The starting design is a 72-residue minibinder with three helices, set against an Actinomycetes DNA helicase II (the sequence may be a single domain of it).

Target: MPRLAFAQSFWDGYDTLDKPVRAGMRKAMAKFQALSVAELNADKGLHLESVEKARDPRMRTIRVTDFWRGVVLAPDDGGSDTFLLVNVLPHRRLHLGGEAPVQREHRDPGPGGA

Starting binder: SKEEERNKYLDFLLRRARRAYERFVKLAKEEGYSDEEIREILREYAFGKRPKGLSPELERLLKDAVGVIPPQ

Folding the sequences together gives this model.
Amino acid sequence: MPRLAFAQSFWDGYDTLDKPVRAGMRKAMAKFQALSVAELNADKGLHLESVEKARDPRMRTIRVTDFWRGVVLAPDDGGSDTFLLVNVLPHRRLHLGGEAPVQREHRDPGPGGA
Amino acid sequence: SKEEERNKYLDFLLRRARRAYERFVKLAKEEGYSDEEIREILREYAFGKRPKGLSPELERLLKDAVGVIPPQ
């Protein structure tokens, strides 16, 4: 059973996520809770993919909704079965490196609303 | 429904993980760790490494602070 851990950057952005994105995140969490690492890699709905030219070769993305992706660091071969959830970002922002913190400016409205 | 109960449970686990993370960060800052050091401690622990030199209270909090989702 893999473990799912949460990075500081994930928590920094959490309050900006609207309800549909949080629901998609819960669906993804349920898969990490229920599936083996091999099954996670094969799950078409989760769409766990490596990121080309990522600075960290452990970087993967997962589908949260149609427009939102989770960025995770996959376990190393060195004996951990933990995925680290780094961020949940709009698909268009993945080109920013994936580990970039969500802007913490005061009033970033985040259309987390409807 | 069973789906609603599962969603409530997952939401509870997430809130608990967040509180544990916040407690760890608060204490670590009081003990003089920088944000960068805290991030690295949590990442190392998440990937199975044992950080050294933590106070006993920080060590107790660390297991919860990573926010591990228990298996089904």

Binder helix 1 lays L10, L14, A17 and Y21 across a largely hydrophobic patch that includes target F6, W11, M29 and A30. Helix 2 rests F47 against target R58, L73 and L84, while binder V66 and I69 make backbone hydrogen bonds to the target strand carrying L4 and F6. The structures and binding effects here are all computed, so treat them as plausible guesses rather than measurements.

## Round 1: G67I

Binder G67, in the tail after helix 3, only grazes target L4, A5 and F6. The prediction flags G67I as a possible affinity loss. The isoleucine reaches target R3, but binder I69 loses target F6 and binder Q72 loses its backbone bond to target Q33. Fitting it may disturb the tail, and the start remains the working design.

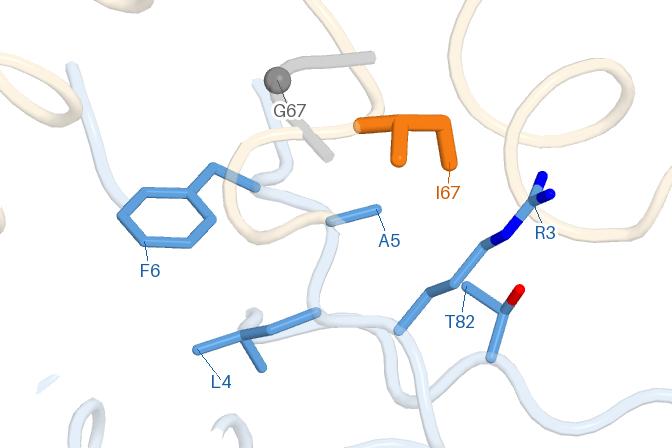
G67I beside target R3, L4, A5 and F6, with the old residue gray, the new one orange and target residues blue. These views use one predicted model apiece and draw its polar contacts as dashes; a bond that most other predictions lack is treated as absent in the text.

## Round 2: N7Y, V66L, I69P

Binder N7 sits loosely by target R26, V66 bonds to target F6, and I69 bonds to target L4 amid hydrophobic packing. Under these changes, predicted affinity moves sharply downward. No reliable pose emerges. Proline cannot donate a backbone hydrogen bond, making I69P a suspect, though it is not isolated.

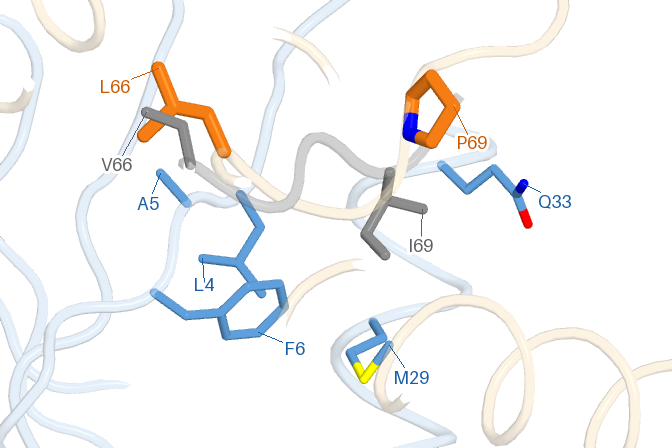
I69P and V66L near target L4, F6, M29 and Q33.

## Round 3: L14A, V68S

Binder L14 nestles against target F6, W11 and M29, and V68 leans on target R3. This variant's modelled grip is far looser than before. Its placement is uncertain, but both changes remove nonpolar surface, a plausible cost on this patch.

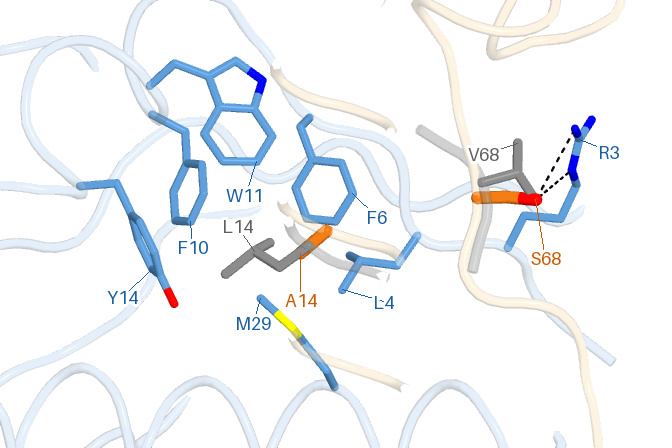
L14A and V68S with target R3, F6, W11 and M29.

## Round 4: G48Q, V68T, I69Q

Binder loop residue G48 skims target S80, V68 touches target R3, and I69 contacts target L4, F6, M29 and Q33. Modeling suggests that with these changes the binder loses affinity. There is no dependable pose to inspect, so a polar glutamine in I69's greasy site is only one possible cause.

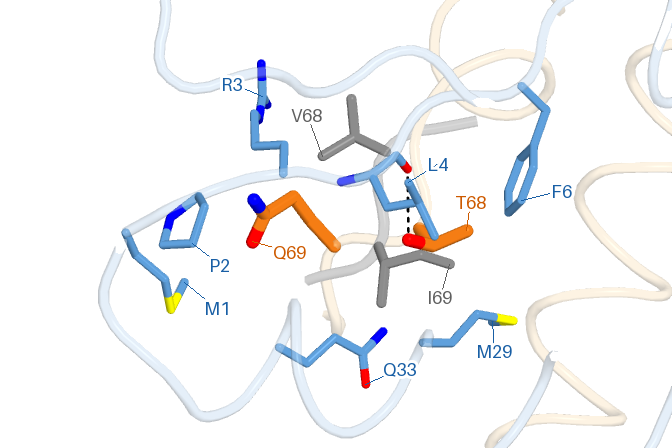
I69Q and V68T among target R3, L4, F6 and M29.

## Round 5: L13F, R39L

Binder L13 (helix 1) and R39 (helix 2) hardly reach target Q33 and Q8, respectively. The pair is flagged for a possible large affinity loss in the model. The complex cannot be placed confidently, and such light original contacts do not explain the drop.

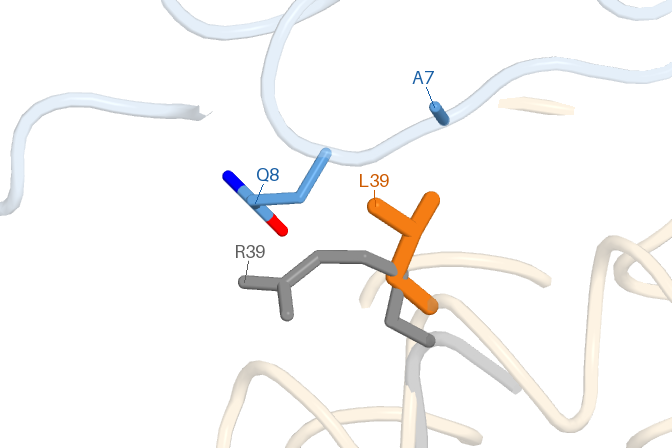
R39L next to target A7 and Q8.

## Round 6: R6Q, N7D

Early in binder helix 1, R6 brushes target A30 and N7 brushes target R26. Under R6Q and N7D, predicted affinity moves upward. Q6 hydrogen-bonds to target Q33, and D7 forms a salt bridge with target R26. A more negative helix probably suits that arginine, though neither change can take sole credit. Both enter the working design.

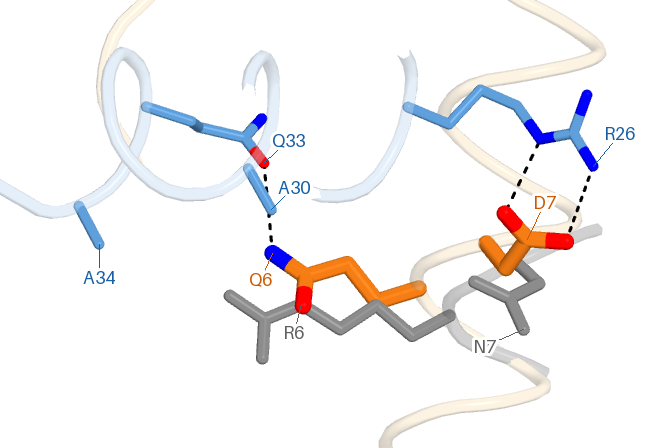
R6Q and N7D facing target R26, A30 and Q33.

## Round 7: A46I

Binder A46, in helix 2, makes a backbone hydrogen bond to target T82. The A46I variant's computed grip is about as tight as before. Isoleucine lies against target A5 and T82, and the backbone bond shifts to target S80. The added packing apparently buys little, so alanine stays.

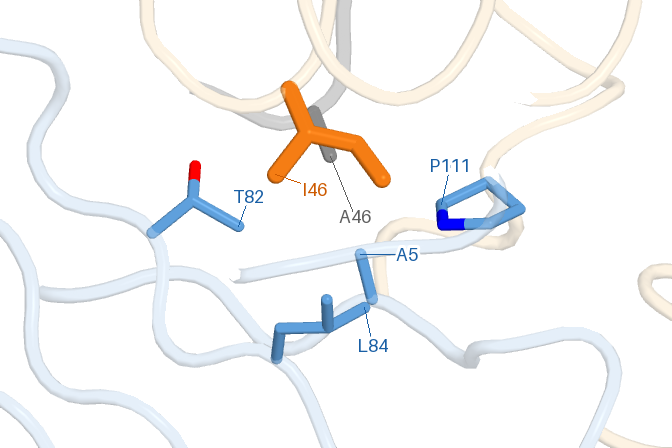
A46I with target A5, T82 and L84.

## Round 8: Q6L, F47Y

Binder Q6 hydrogen-bonds to target Q33, and F47 rests on target L84. Modeling suggests that these changes cost the binder affinity. L6 cannot make that bond, Y47 contacts target R58 and L73 instead, and binder A46 loses its bond to target T82. Either change could be responsible, and neither is kept.

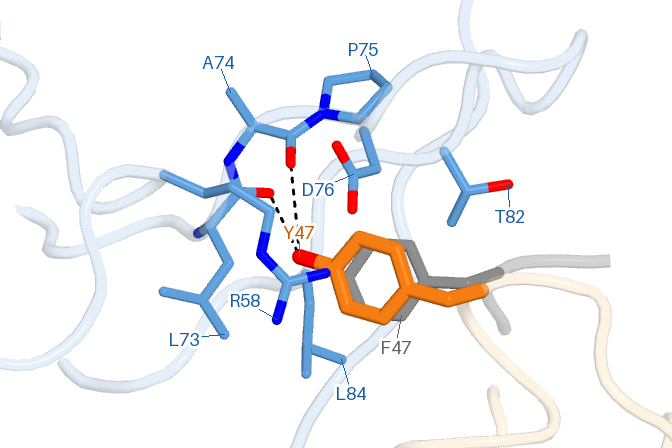
F47Y among target R58, L73, T82 and L84.

## Round 9: G67I

Binder G67 still only grazes target L4, A5 and F6, now in a design carrying Q6 and D7. The prediction flags G67I as a possible large affinity gain. I67 takes over the target R3 contact from binder V68, which gains a backbone bond to target L4. Binder R18 picks up target Y14, though it also nears the like-charged target R22, and the tail loses contacts with target F6 and Q33.

Better strand pairing may explain the gain, but the contacts do not show why the helix 1 changes reverse round 1's result. I67 joins the working design.

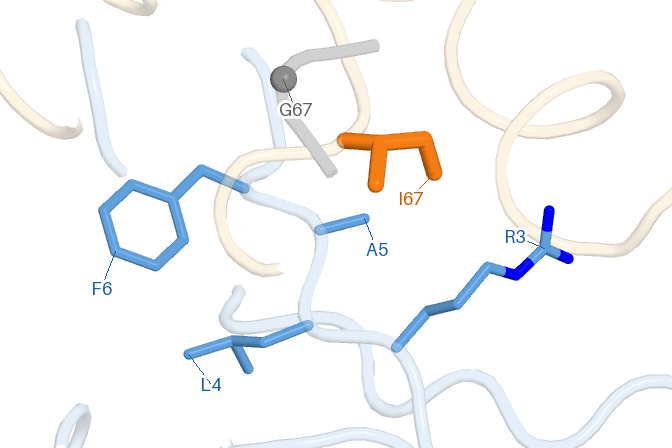
G67I along target R3, L4, A5 and F6.

## Round 10: L10F, A17G, P70E

Binder L10 sits against target R26, M29 and A30, A17 against target W11, and P70 loosely by target P2 and R3. Under the three changes, expected affinity falls. F10 keeps leucine's partners and E70 forms a salt bridge with target R3, but G17 nearly lets go of target W11 and binder V66 loses its bond to target F6. Those losses may outweigh the gains.

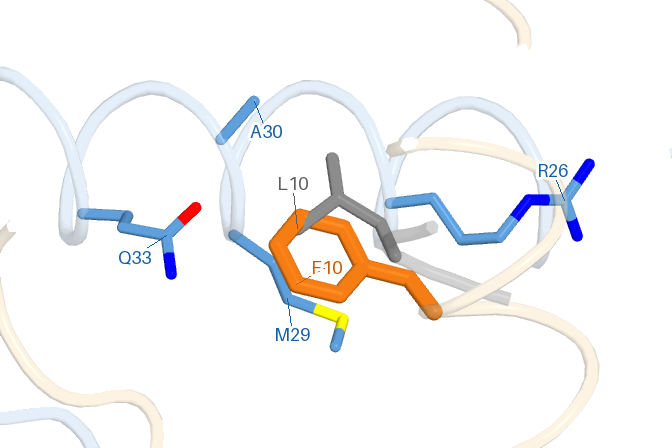
L10F against target R26, M29, A30 and Q33.

## Round 11: L10F

Here binder L10, lying on target R26, M29 and A30, changes alone. The L10F variant's predicted grip is much looser than before. The ring also reaches target Q33, and binder Q6 loses its hydrogen bond there. The extra bulk may unsettle neighboring contacts in this design.

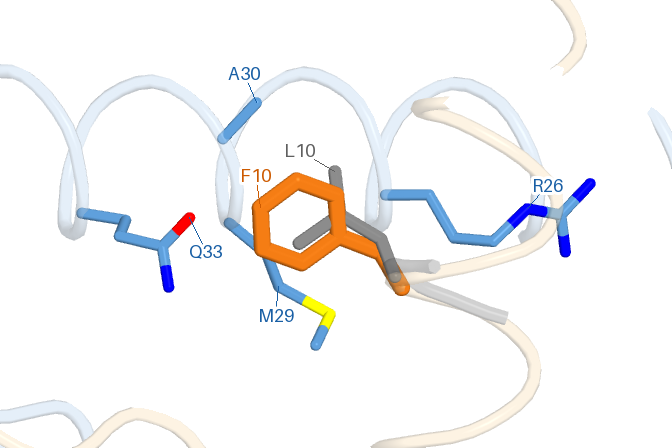
L10F beside target R26, M29, A30 and Q33.

## Round 12: A17G

Binder A17 sets its methyl group against target W11. Modeling suggests that with A17G the binder loses affinity. Glycine scarcely touches the ring and generally destabilizes helices, and a new bond from binder Y21 to target D12 apparently does not compensate here.

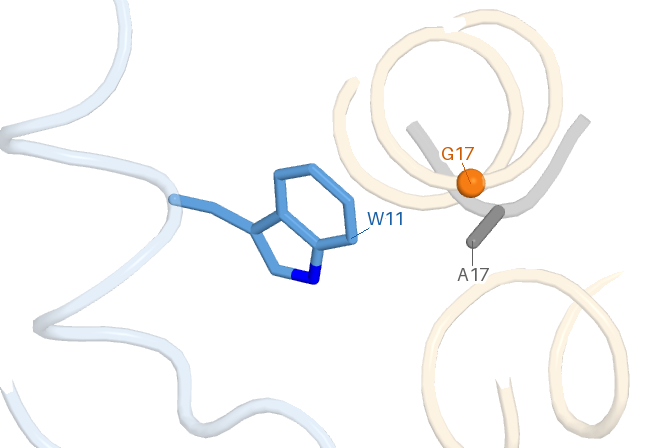
A17G next to target W11.

## Round 13: L10F, A17G, Q72V

Binder L10 contacts target R26, M29 and A30, A17 contacts target W11, and terminal Q72 touches target M1 and bonds to target Q33. The model flags this set for a possible large affinity loss. F10 and V72 both meet target Q33, while G17 retreats from target W11. Binder V66 loses its bond to target F6 and I67 leaves target R3, so poorer seating on the strand may contribute.

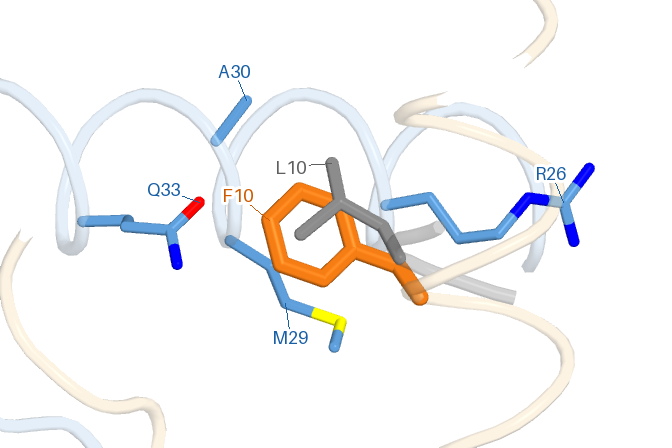
L10F near target R26, M29, A30 and Q33.

## Round 14: L10R, L14N

Between them, binder L10 and L14 cover target F6, R26, M29 and A30. Under L10R and L14N, computed affinity drops steeply. No trustworthy pose results. Polar side chains probably suit this patch poorly, and arginine may also repel target R26.

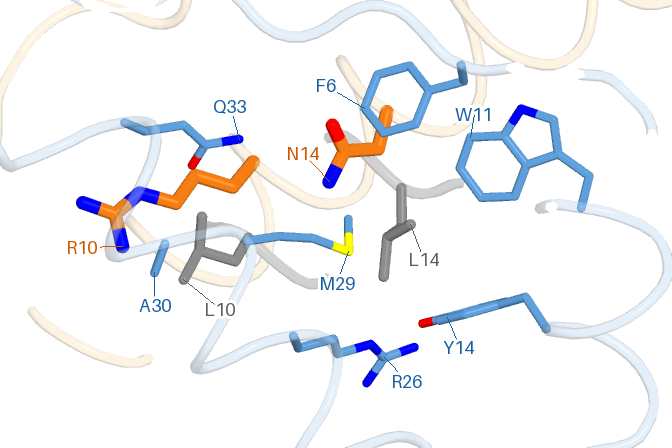
L14N and L10R with target F6, W11, R26 and M29.

## Round 15: L42M, P70E, Q72V

Binder L42, in helix 2, has no consistent target contact. P70 skims target P2 and R3, and Q72 engages target M1 and Q33. This variant's modelled grip is tighter than before. M42 reaches target Q8, while E70 and V72 find no lasting partner. Binder Y21 and A65 gain hydrogen bonds to target D12 and W11, respectively, and binder P71 meets target M1. That suggests a broader settling, attributable to no single change. All three join the working design.

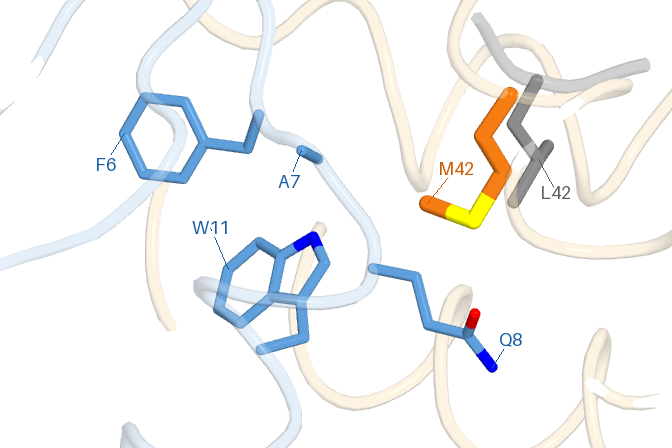
L42M near target F6, A7, Q8 and W11.

## Round 16: L10F, A17G

In the updated working design, L10 still lies on target R26, M29 and A30, and A17 on target W11. Modeling suggests that with both changes the binder roughly retains its affinity. F10 adds target Q33 and G17 mostly loses target W11. New contacts from binder L14 to target Y14 and binder V72 to target Q33 may balance the costs. The pair is not adopted.

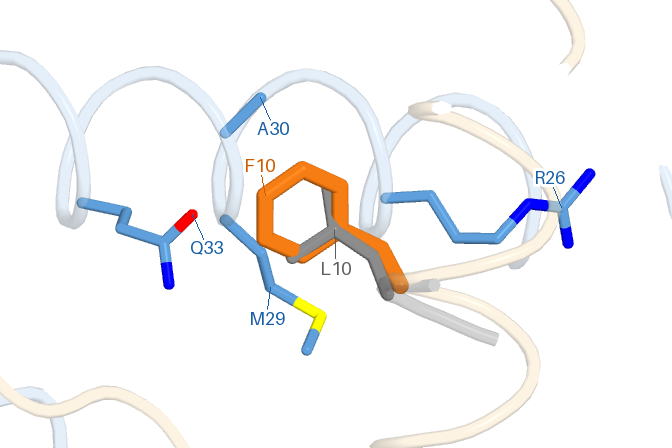
L10F facing target R26, M29, A30 and Q33.

## Round 17: L10F

Binder L10, against target R26, M29 and A30, now changes with A17 left in place. The prediction flags L10F as a possible large affinity loss. F10 again adds target Q33, while binder L14, M42 and A65 lose contacts with target R26, Q8 and W11, respectively. Compared with round 16, this suggests that G17 helps accommodate the ring in this background.

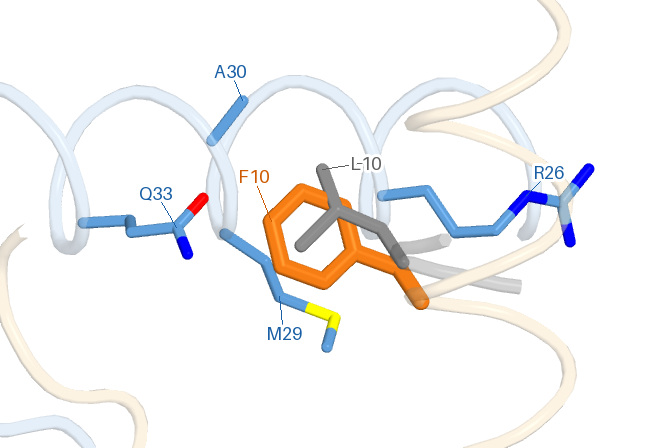
L10F with target R26, M29, A30 and Q33.

## What this target wants

The best design comes from round 15 and carries R6Q, N7D, L42M, G67I, P70E and Q72V. It is predicted to bind far better than the start, with a confidently modelled interface.

Final binder: SKEEEQDKYLDFLLRRARRAYERFVKLAKEEGYSDEEIREIMREYAFGKRPKGLSPELERLLKDAVIVIEPV

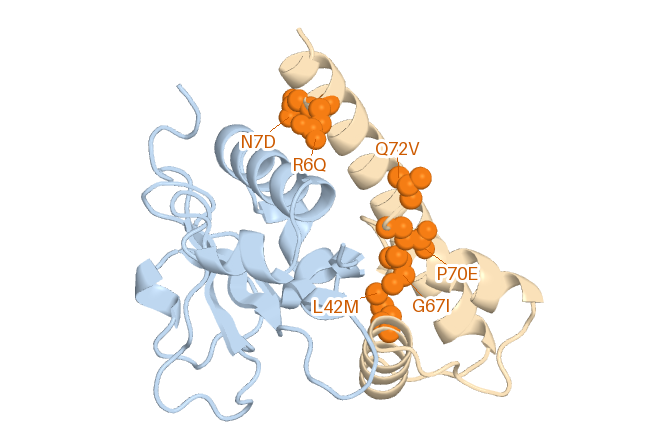
The final complex, with the target pale blue, the binder pale orange and side chains that differ from the start as orange spheres.

The predictions favor a nonpolar face on binder helix 1: leucines at 10 and 14 over target F6, M29 and A30, and alanine at 17 against target W11. Around it they favor matched polar groups, with binder Q6 at target Q33, D7 and D11 at target R26, R18 at target D15, and Y21 at target D12. Helix 2 adds nonpolar packing through M42 on target Q8 and F47 on target L73 and L84.

They also favor backbone pairing of binder V66, V68 and I69 with target L4 and F6, with a hydrophobic side chain at 69. Isoleucine at binder 67 helps with Q6 and D7 present but hurts without them, so a rejected change can deserve another try in a new background.

The predictions argue against phenylalanine at binder 10 or glycine at 17, which at best break even together. They also disfavor combinations that shrink L14, make the leucine patch polar, or put proline or glutamine at 69.